Predicted effects of edits to a nanobody against a Morganella DUF4279 domain-containing protein

Target, the DUF4279 domain-containing protein from Morganella: MSKVKVTFAIYGDEFNINNVSEILNLSPSKTRIKGVTPPGGKIPSPTTGWSLSTEYEDSHDVMDQINNLSSTLKRKTSELKKIKKIYDVKYVFMLSIKIEDGKAPGFHLDGELLSFVNEIDAAIDLDMYIL

Starting nanobody, numbered sequentially along the chain: QWQLVESGGGLVQAGGSLRLSCTASGFTFRIFEMGWYRQTAGNEREWVAFIDVFLGNVYADSVKGRFTISRDNAKNTVYLQMNSLKPEDTAVYYCAAYQVQFDMNSWGQGTPVTVSS

Computed backbone of the complex, before any changes:
Amino acid sequence: MSKVKVTFAIYGDEFNINNVSEILNLSPSKTRIKGVTPPGGKIPSPTTGWSLSTEYEDSHDVMDQINNLSSTLKRKTSELKKIKKIYDVKYVFMLSIKIEDGKAPGFHLDGELLSFVNEIDAAIDLDMYIL
Amino acid sequence: QWQLVESGGGLVQAGGSLRLSCTASGFTFRIFEMGWYRQTAGNEREWVAFIDVFLGNVYADSVKGRFTISRDNAKNTVYLQMNSLKPEDTAVYYCAAYQVQFDMNSWGQGTPVTVSS
């Protein structure tokens, strides 16, 4: 069965990651600061980032993981728009799919989701690996 | 199978410039983090420059201000512009692609660069 993880990421050159957490009233799964080498790493981060992720989960439908995050994030639409007025940042939903046993999951990007993604000026990236 | 092919290496005098190119095939280039490494005889490969999917870049201290990494996702190509070259920049330069989500690397065959005084 394929494994799916969805990540929402805020990234840019310089911005205050703690202020983003406060504005959103959300705790991030992961953060990074441009020019800072993460613990245990060897390469300084190229960008500053704030992200929320699901875990990798067995899934037949990527929408289960997308909806897990988007239901929370839709309630923060005003805050997400405010952050883009304060900081020069970009938003992306990263769909990470490990395709196992030759069987890919499906998904359906409906109009409601696409309207939300567009409203916050986000991108959707697919990252698929066939095992 | 993923393939990375480097080009642009050669012999150049100190103070000169070279532009290395690395073209990818067999995968979706834009979702990979890309980097350049170099290796001298008897030593481990060392990281030179790195560019992520968000177009952020970082450089090893030894090349900062002299080298510039860039990528062209439409051409599936990453570049390393090397200016103000020094004899200690002499090495085989390798292009690398990294999938953070899957902890996978792909390497090119390398392109030799020789900087003579």

All structures and binding outcomes described here are computed predictions, not measurements.

The first design combines F54I/Q99K. In the starting nanobody, Phe54 of CDR2 rests against target Tyr11 and Arg32, while Gln99 of CDR3 only grazes target Asp127. The pair is predicted to bind far worse than the start, which remains the current lead. The variant cannot be placed reliably on the target, and this design alone does not show which edit is responsible.

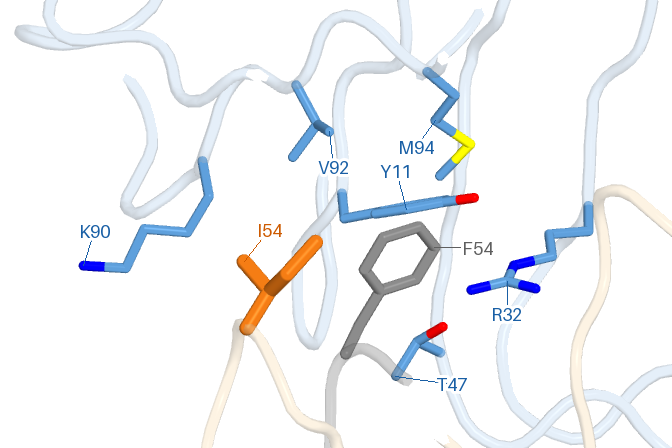
F54I near target Tyr11, Arg32 and Val92, with the old side chain in gray, the new one in orange and target residues in blue. Dashes in these pictures mark polar contacts in a single prediction; the text goes by what most predictions agree on, which may be fewer bonds.

Q99K is next made alone, replacing the glutamine at the edge of target Asp127. Predicted binding is about the same, and the edit is not kept. Lys99 forms a salt bridge with Asp127, but framework Trp2 of the binder loses contact with target Tyr129, so gain and loss may cancel. This points to F54I as the likely cause of the previous result.

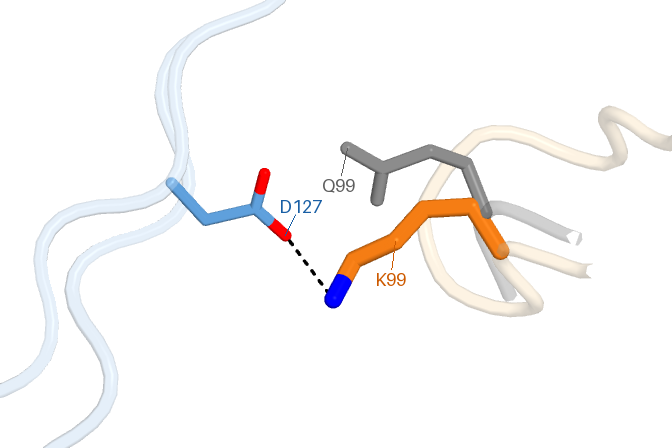
Q99K beside target Asp127.

F102D replaces a CDR3 phenylalanine that lies across target Ile97, Lys98, Asp127, Met128 and Tyr129. This design is predicted to bind worse and is set aside. Asp102 makes a salt bridge with target Lys5 and a hydrogen bond to target Tyr56, while binder Gln101 loses its bonds to both. The carboxylate also sits near the like charge of target Asp127, so repulsion probably adds to the cost of removing the ring.

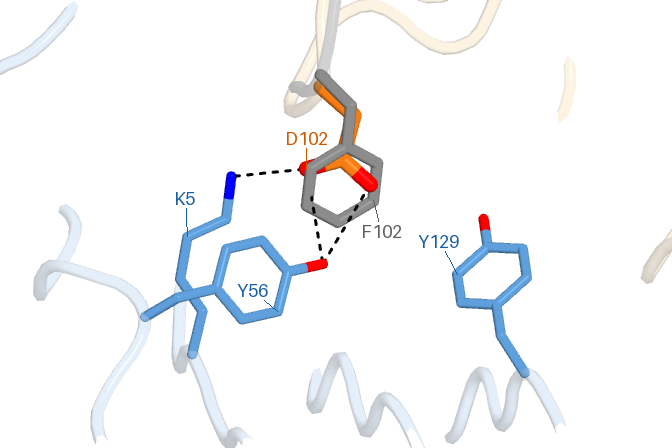
F102D with target Lys5, Tyr56 and Tyr129, the old binder overlaid on the new pose.

G56D adds an acidic side chain in CDR2, where Gly56 lightly brushes target Pro46 and Thr47. The prediction is for worse binding, so glycine stays. No dependable pose emerges, and contacts therefore cannot explain the result. The loop may need glycine's small size or backbone freedom.

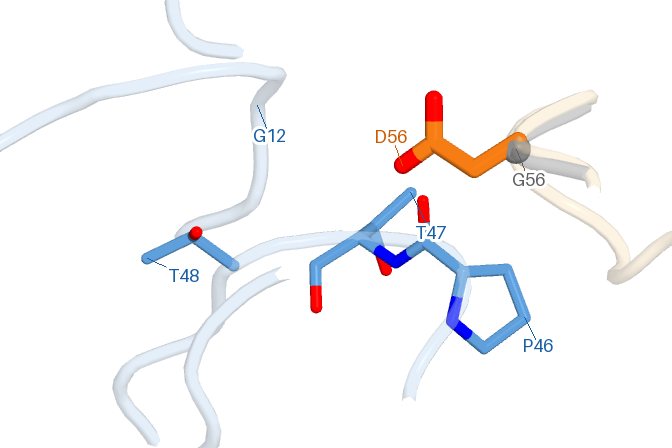
G56D overlaid on the earlier design's pose, near target Pro46, Thr47 and Thr48.

I31L/D52Y alters CDR1 and CDR2 together. Binder Ile31 contacts target Asp127, and binder Asp52 sits against target Pro46 while hydrogen bonding to Thr47. The variant is predicted to bind far worse, and neither edit is retained. Its placement is uncertain. A bulky tyrosine may not fit where aspartate makes a close polar contact, but the effect of Leu31 cannot be separated out.

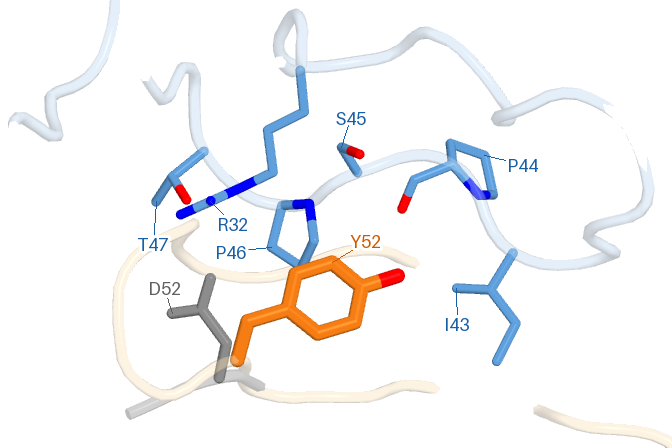
D52Y overlaid on the earlier design's pose, with target Arg32, Pro46 and Thr47.

V100E changes a CDR3 valine that has no consistent contact with the target. This design is predicted to bind better and becomes the current lead. Glu100 reaches target Lys30 to form a salt bridge. Giving an idle position a charged partner appears to outweigh the loss of the backbone hydrogen bond between binder Gln101 and target Tyr56.

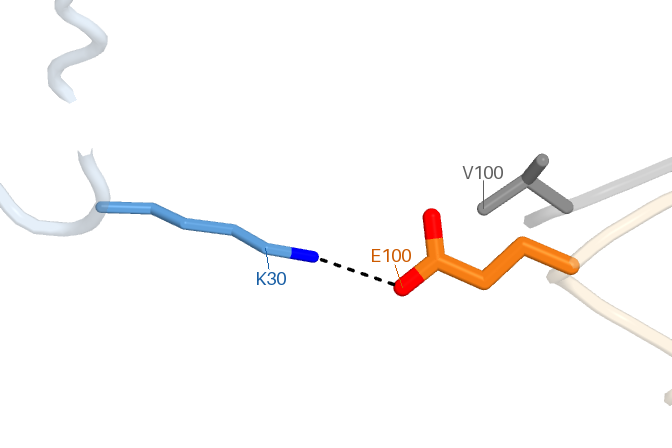
V100E beside target Lys30.

F50L/M104L is made on that background, in which Phe50 of CDR2 leans on target Ile43 and Met104 of CDR3 makes no lasting contact. Better binding is predicted, and both edits join Glu100 in the current lead. Leu50 meets target Pro46, and Leu104 meets target Tyr129. Binder Gln101 recovers its backbone bond to target Tyr56, and binder Phe102 gains contact with target Asp127 and Met128. The leucines may let the loops seat more closely, although neither can be credited alone.

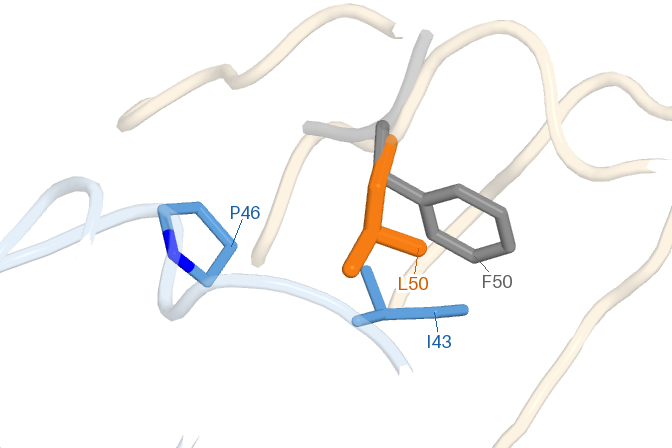
F50L with target Ile43 and Pro46.

D52I puts a branched, nonpolar side chain in place of the CDR2 aspartate that touches target Pro46 and hydrogen bonds to Thr47. It is predicted to bind far worse than the current lead and is dropped. Ile52 only skims those residues, and the nanobody shifts, taking framework Trp47 away from target Ile43 and Pro44. An isoleucine side chain cannot make the hydrogen bond, which probably helps hold CDR2 against this target loop.

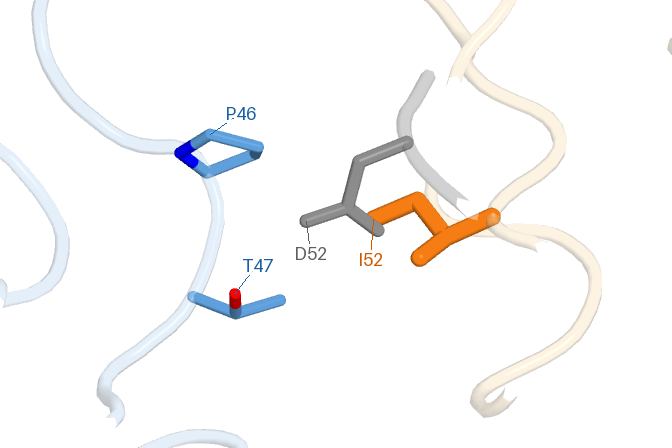
D52I with target Pro46 and Thr47.

F54I is now made alone. In the current lead, the CDR2 ring lies among target Tyr11, Thr47 and Val92. Predicted binding is far worse, so Phe54 stays. Ile54 keeps Tyr11 and touches target Lys90, but no longer contacts Thr47 or Val92. The pose moves, and binder Arg30 loses its salt bridge with target Asp127. Hydrophobicity alone seems insufficient at a site that suits a broad, flat ring.

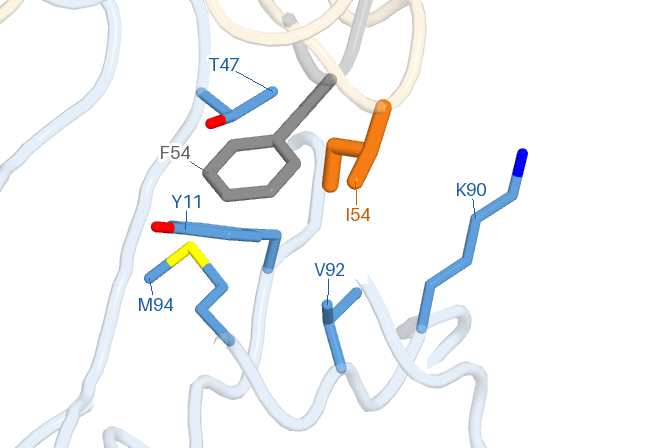
F54I among target Tyr11, Thr47, Lys90 and Val92.

F54V places a still smaller side chain at the same site between target Tyr11, Thr47 and Val92. This design is also predicted to bind far worse and is not kept. Like isoleucine, Val54 touches target Tyr11 and Lys90. Both variants gain a salt bridge from binder Glu33 to target Arg32, which apparently cannot make up for the missing aromatic surface.

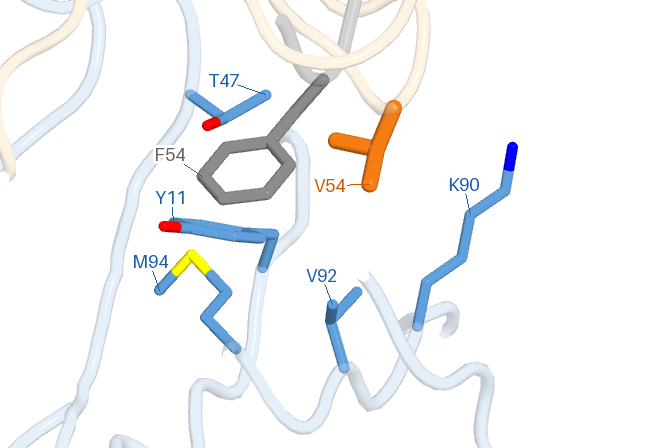
F54V among target Tyr11, Thr47, Lys90 and Val92.

E100Y/Q101M replaces neighboring polar residues in CDR3. Glu100 pairs with target Lys30, and Gln101 has a hydrogen bond to target Lys5 and a backbone hydrogen bond to target Tyr56. Far worse binding is predicted, and the current lead stands. In a shifted pose, Tyr100 lies against target Met94 and bonds to Asp125, while Met101 contacts target Tyr11, Arg32 and Gly49. Binder Phe102 parts from target Lys98 and Asp127. The original polar bonds probably keep CDR3 in register, though each edit's share is unknown.

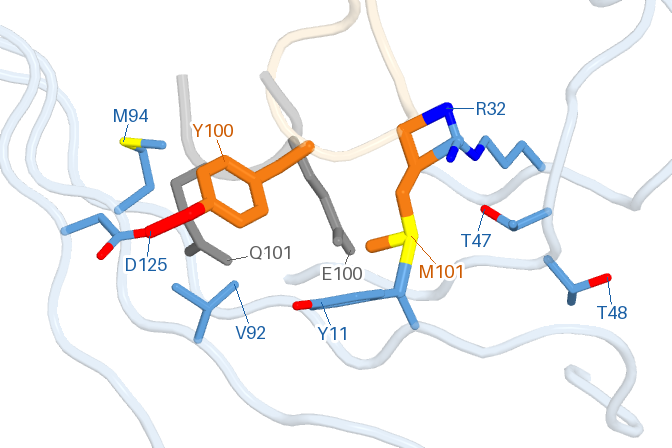
E100Y/Q101M with target Tyr11, Arg32, Met94 and Asp125, the old binder overlaid on the new pose.

R30K/F102H edits the CDR1 arginine that bridges to target Asp125 and Asp127, along with the CDR3 ring that covers target Ser96, Lys98, Asp127, Met128 and Tyr129. The design is predicted to bind worse, and both edits are discarded. Lys30 finds no stable partner. His102 bonds to Asp127 and touches Tyr129 but gives up the rest of the patch. Lysine's narrower charged group, histidine's smaller and more polar ring, or both may be responsible.

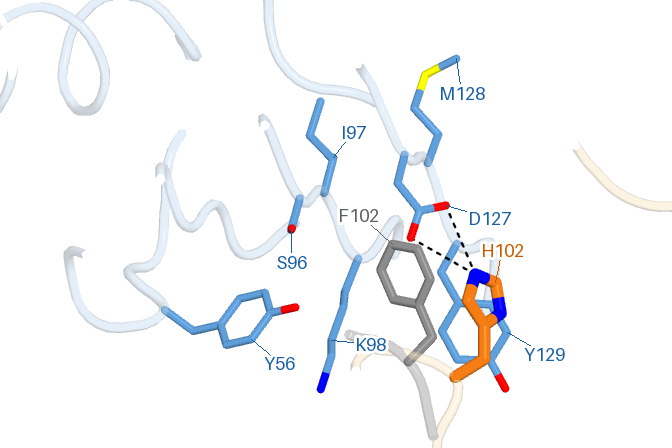
F102H with target Ser96, Lys98, Asp127 and Tyr129.

N57F changes a CDR2 residue whose backbone hydrogen bonds to the backbone of target Pro46. Predicted binding is essentially unchanged, and Asn57 is retained. Phe57 lacks that bond and makes only glancing contact with target Lys34 and Pro46. Binder Leu50 trades Pro46 for target Ile43 and Pro44, and binder Val58 picks up Lys34, so the rearrangements may balance.

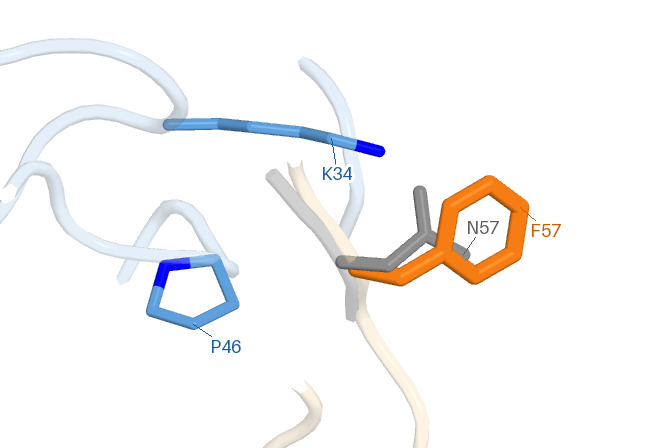
N57F near target Lys34 and Pro46.

D52S substitutes a small, neutral polar residue for the CDR2 aspartate that contacts target Pro46 and bonds to Thr47. The variant is predicted to bind far worse and is not carried forward. Ser52 still touches Pro46, but the hydrogen bond is gone, the nanobody moves, and binder Arg30 separates from target Asp125 and Asp127. Together with the isoleucine result, this suggests that the site depends on the reach and bonding geometry of the carboxylate.

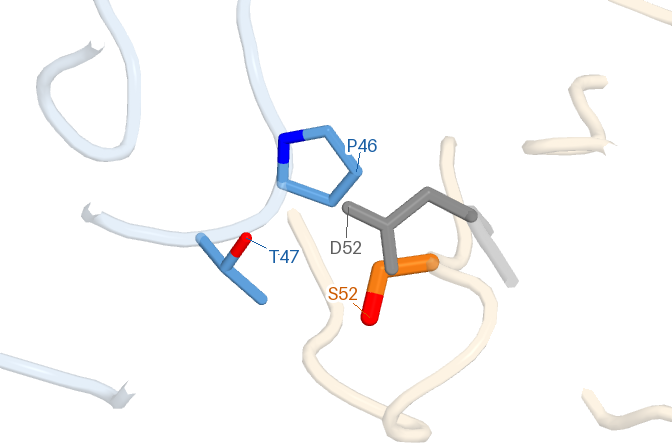
D52S with target Pro46 and Thr47.

Q101N shortens by one methylene the CDR3 residue that bonds to target Lys5 and Tyr56. Binding is predicted to be worse, leaving Gln101 in place. Asn101 hydrogen bonds to Tyr56 and touches target Lys98, but has no bond to Lys5. Because the amide is conserved, the shorter reach is the likely cause.

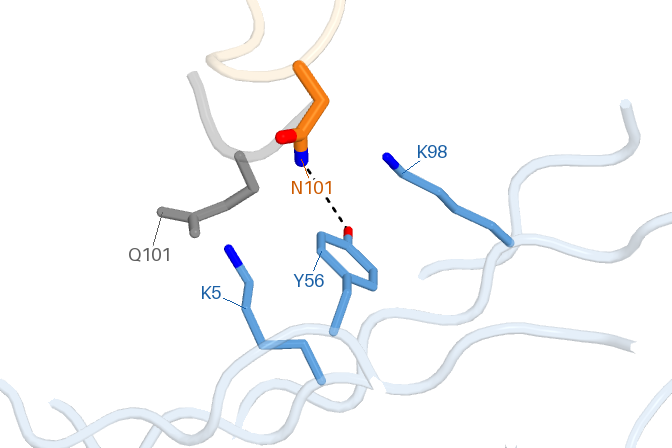
Q101N with target Lys5, Tyr56 and Lys98, the old binder overlaid on the new pose.

F102Y adds a hydroxyl to the CDR3 ring that spans target Ser96, Lys98, Asp127, Met128 and Tyr129. This design is predicted to bind worse, and the current lead is unchanged. Tyr102 keeps only Lys98 and Tyr129, and binder Gln101 loses its backbone bond to target Tyr56. As with aspartate and histidine, the more polar residue covers less of the patch, which seems to suit a plain nonpolar ring.

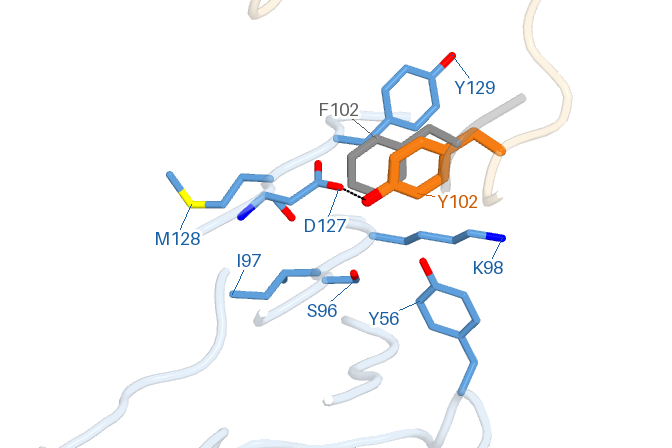
F102Y with target Tyr56, Ser96, Lys98 and Tyr129.

V53R puts a long, basic side chain at a CDR2 position where valine has no regular target contact. The design is predicted to bind better and becomes the current lead. Arg53 lies along target Met94 and forms salt bridges with target Asp125 and Asp127, while binder Arg30 gives up Asp127 and keeps Asp125. Arginine probably suits these strands because its aliphatic stem can cover the methionine while its charged tip meets the acids.

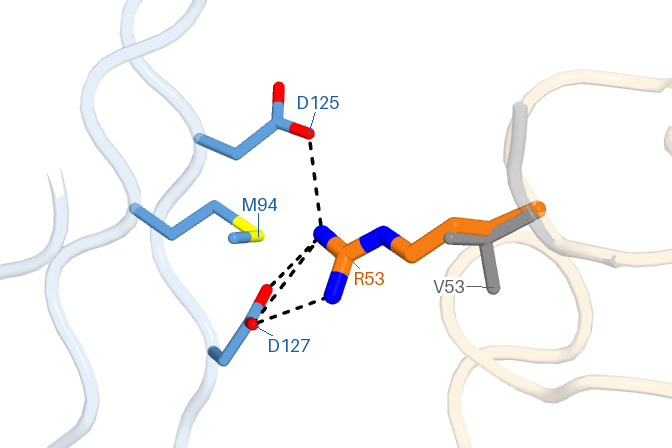
V53R with target Met94, Asp125 and Asp127.

E33I/R53V removes that arginine from target Met94, Asp125 and Asp127 and replaces Glu33 of CDR1, which lies at the fringe of target Pro46. The prediction is for far worse binding, and neither edit is kept. Ile33 contacts target Ile43 and Pro46, but Val53 has no steady partner, and the shifted pose takes framework Tyr37 and Trp47 of the binder off Ile43. Losing the arginine's salt bridges likely explains part of the decline, and Ile33 may add to it by displacing the framework.

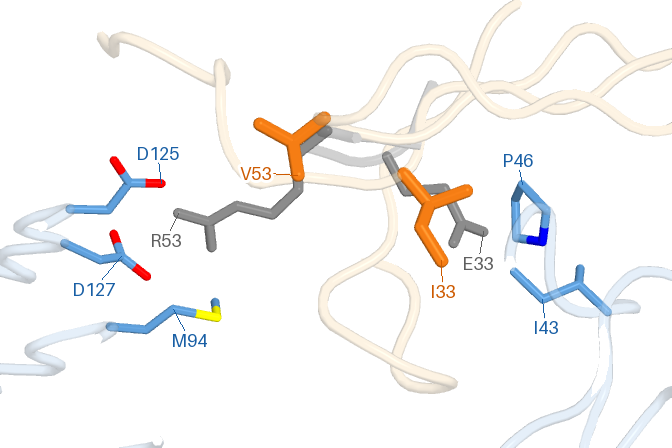
E33I/R53V with target Ile43, Pro46, Met94, Asp125 and Asp127.

The best design overall carries F50L/V53R/V100E/M104L. It is predicted to bind far better than the start, and its interface is modelled with confidence.

Final nanobody: QWQLVESGGGLVQAGGSLRLSCTASGFTFRIFEMGWYRQTAGNEREWVALIDRFLGNVYADSVKGRFTISRDNAKNTVYLQMNSLKPEDTAVYYCAAYQEQFDLNSWGQGTPVTVSS

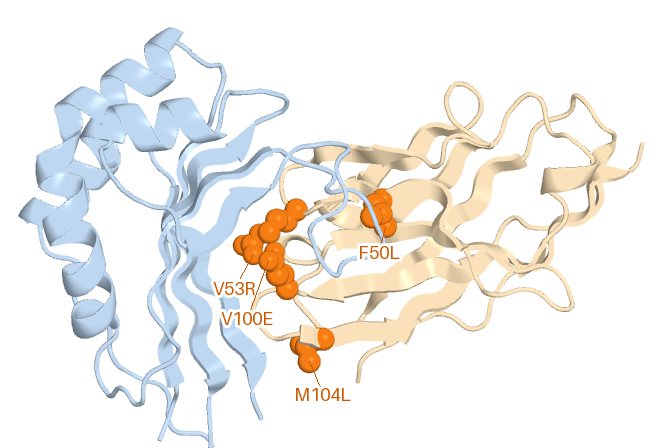
The whole final complex, with the target in pale blue, the binder in pale orange and the side chains that differ from the start as orange spheres.

Against this target, the predictions favor phenylalanine at binder position 54, against target Tyr11, Thr47 and Val92, and at position 102, across target Ser96 to Lys98 and Asp127 to Tyr129. They also favor polar residues of suitable reach, with binder Asp52 bonding to target Thr47 and binder Gln101 to target Lys5 and Tyr56. The gains traceable to single edits come from matching charge at previously idle positions. Binder Glu100 pairs with target Lys30 and, in the final design, Arg32, while binder Arg53 joins Arg30 at the acidic patch of target Asp125 and Asp127.

Leucines at binder positions 50 and 104 are favored as a pair. Leu50 works with binder Tyr37, Trp47 and Val58 to cover the target loop from Ile43 to Pro46, and Leu104 rests on target Tyr129. The predictions disfavor small branched residues at binder position 54, more polar replacements at 102, loss of the aspartate at 52, a shorter amide at 101 and aspartate in place of Gly56. They also tend to disfavor new contacts that come at the price of moving the nanobody off its established ones.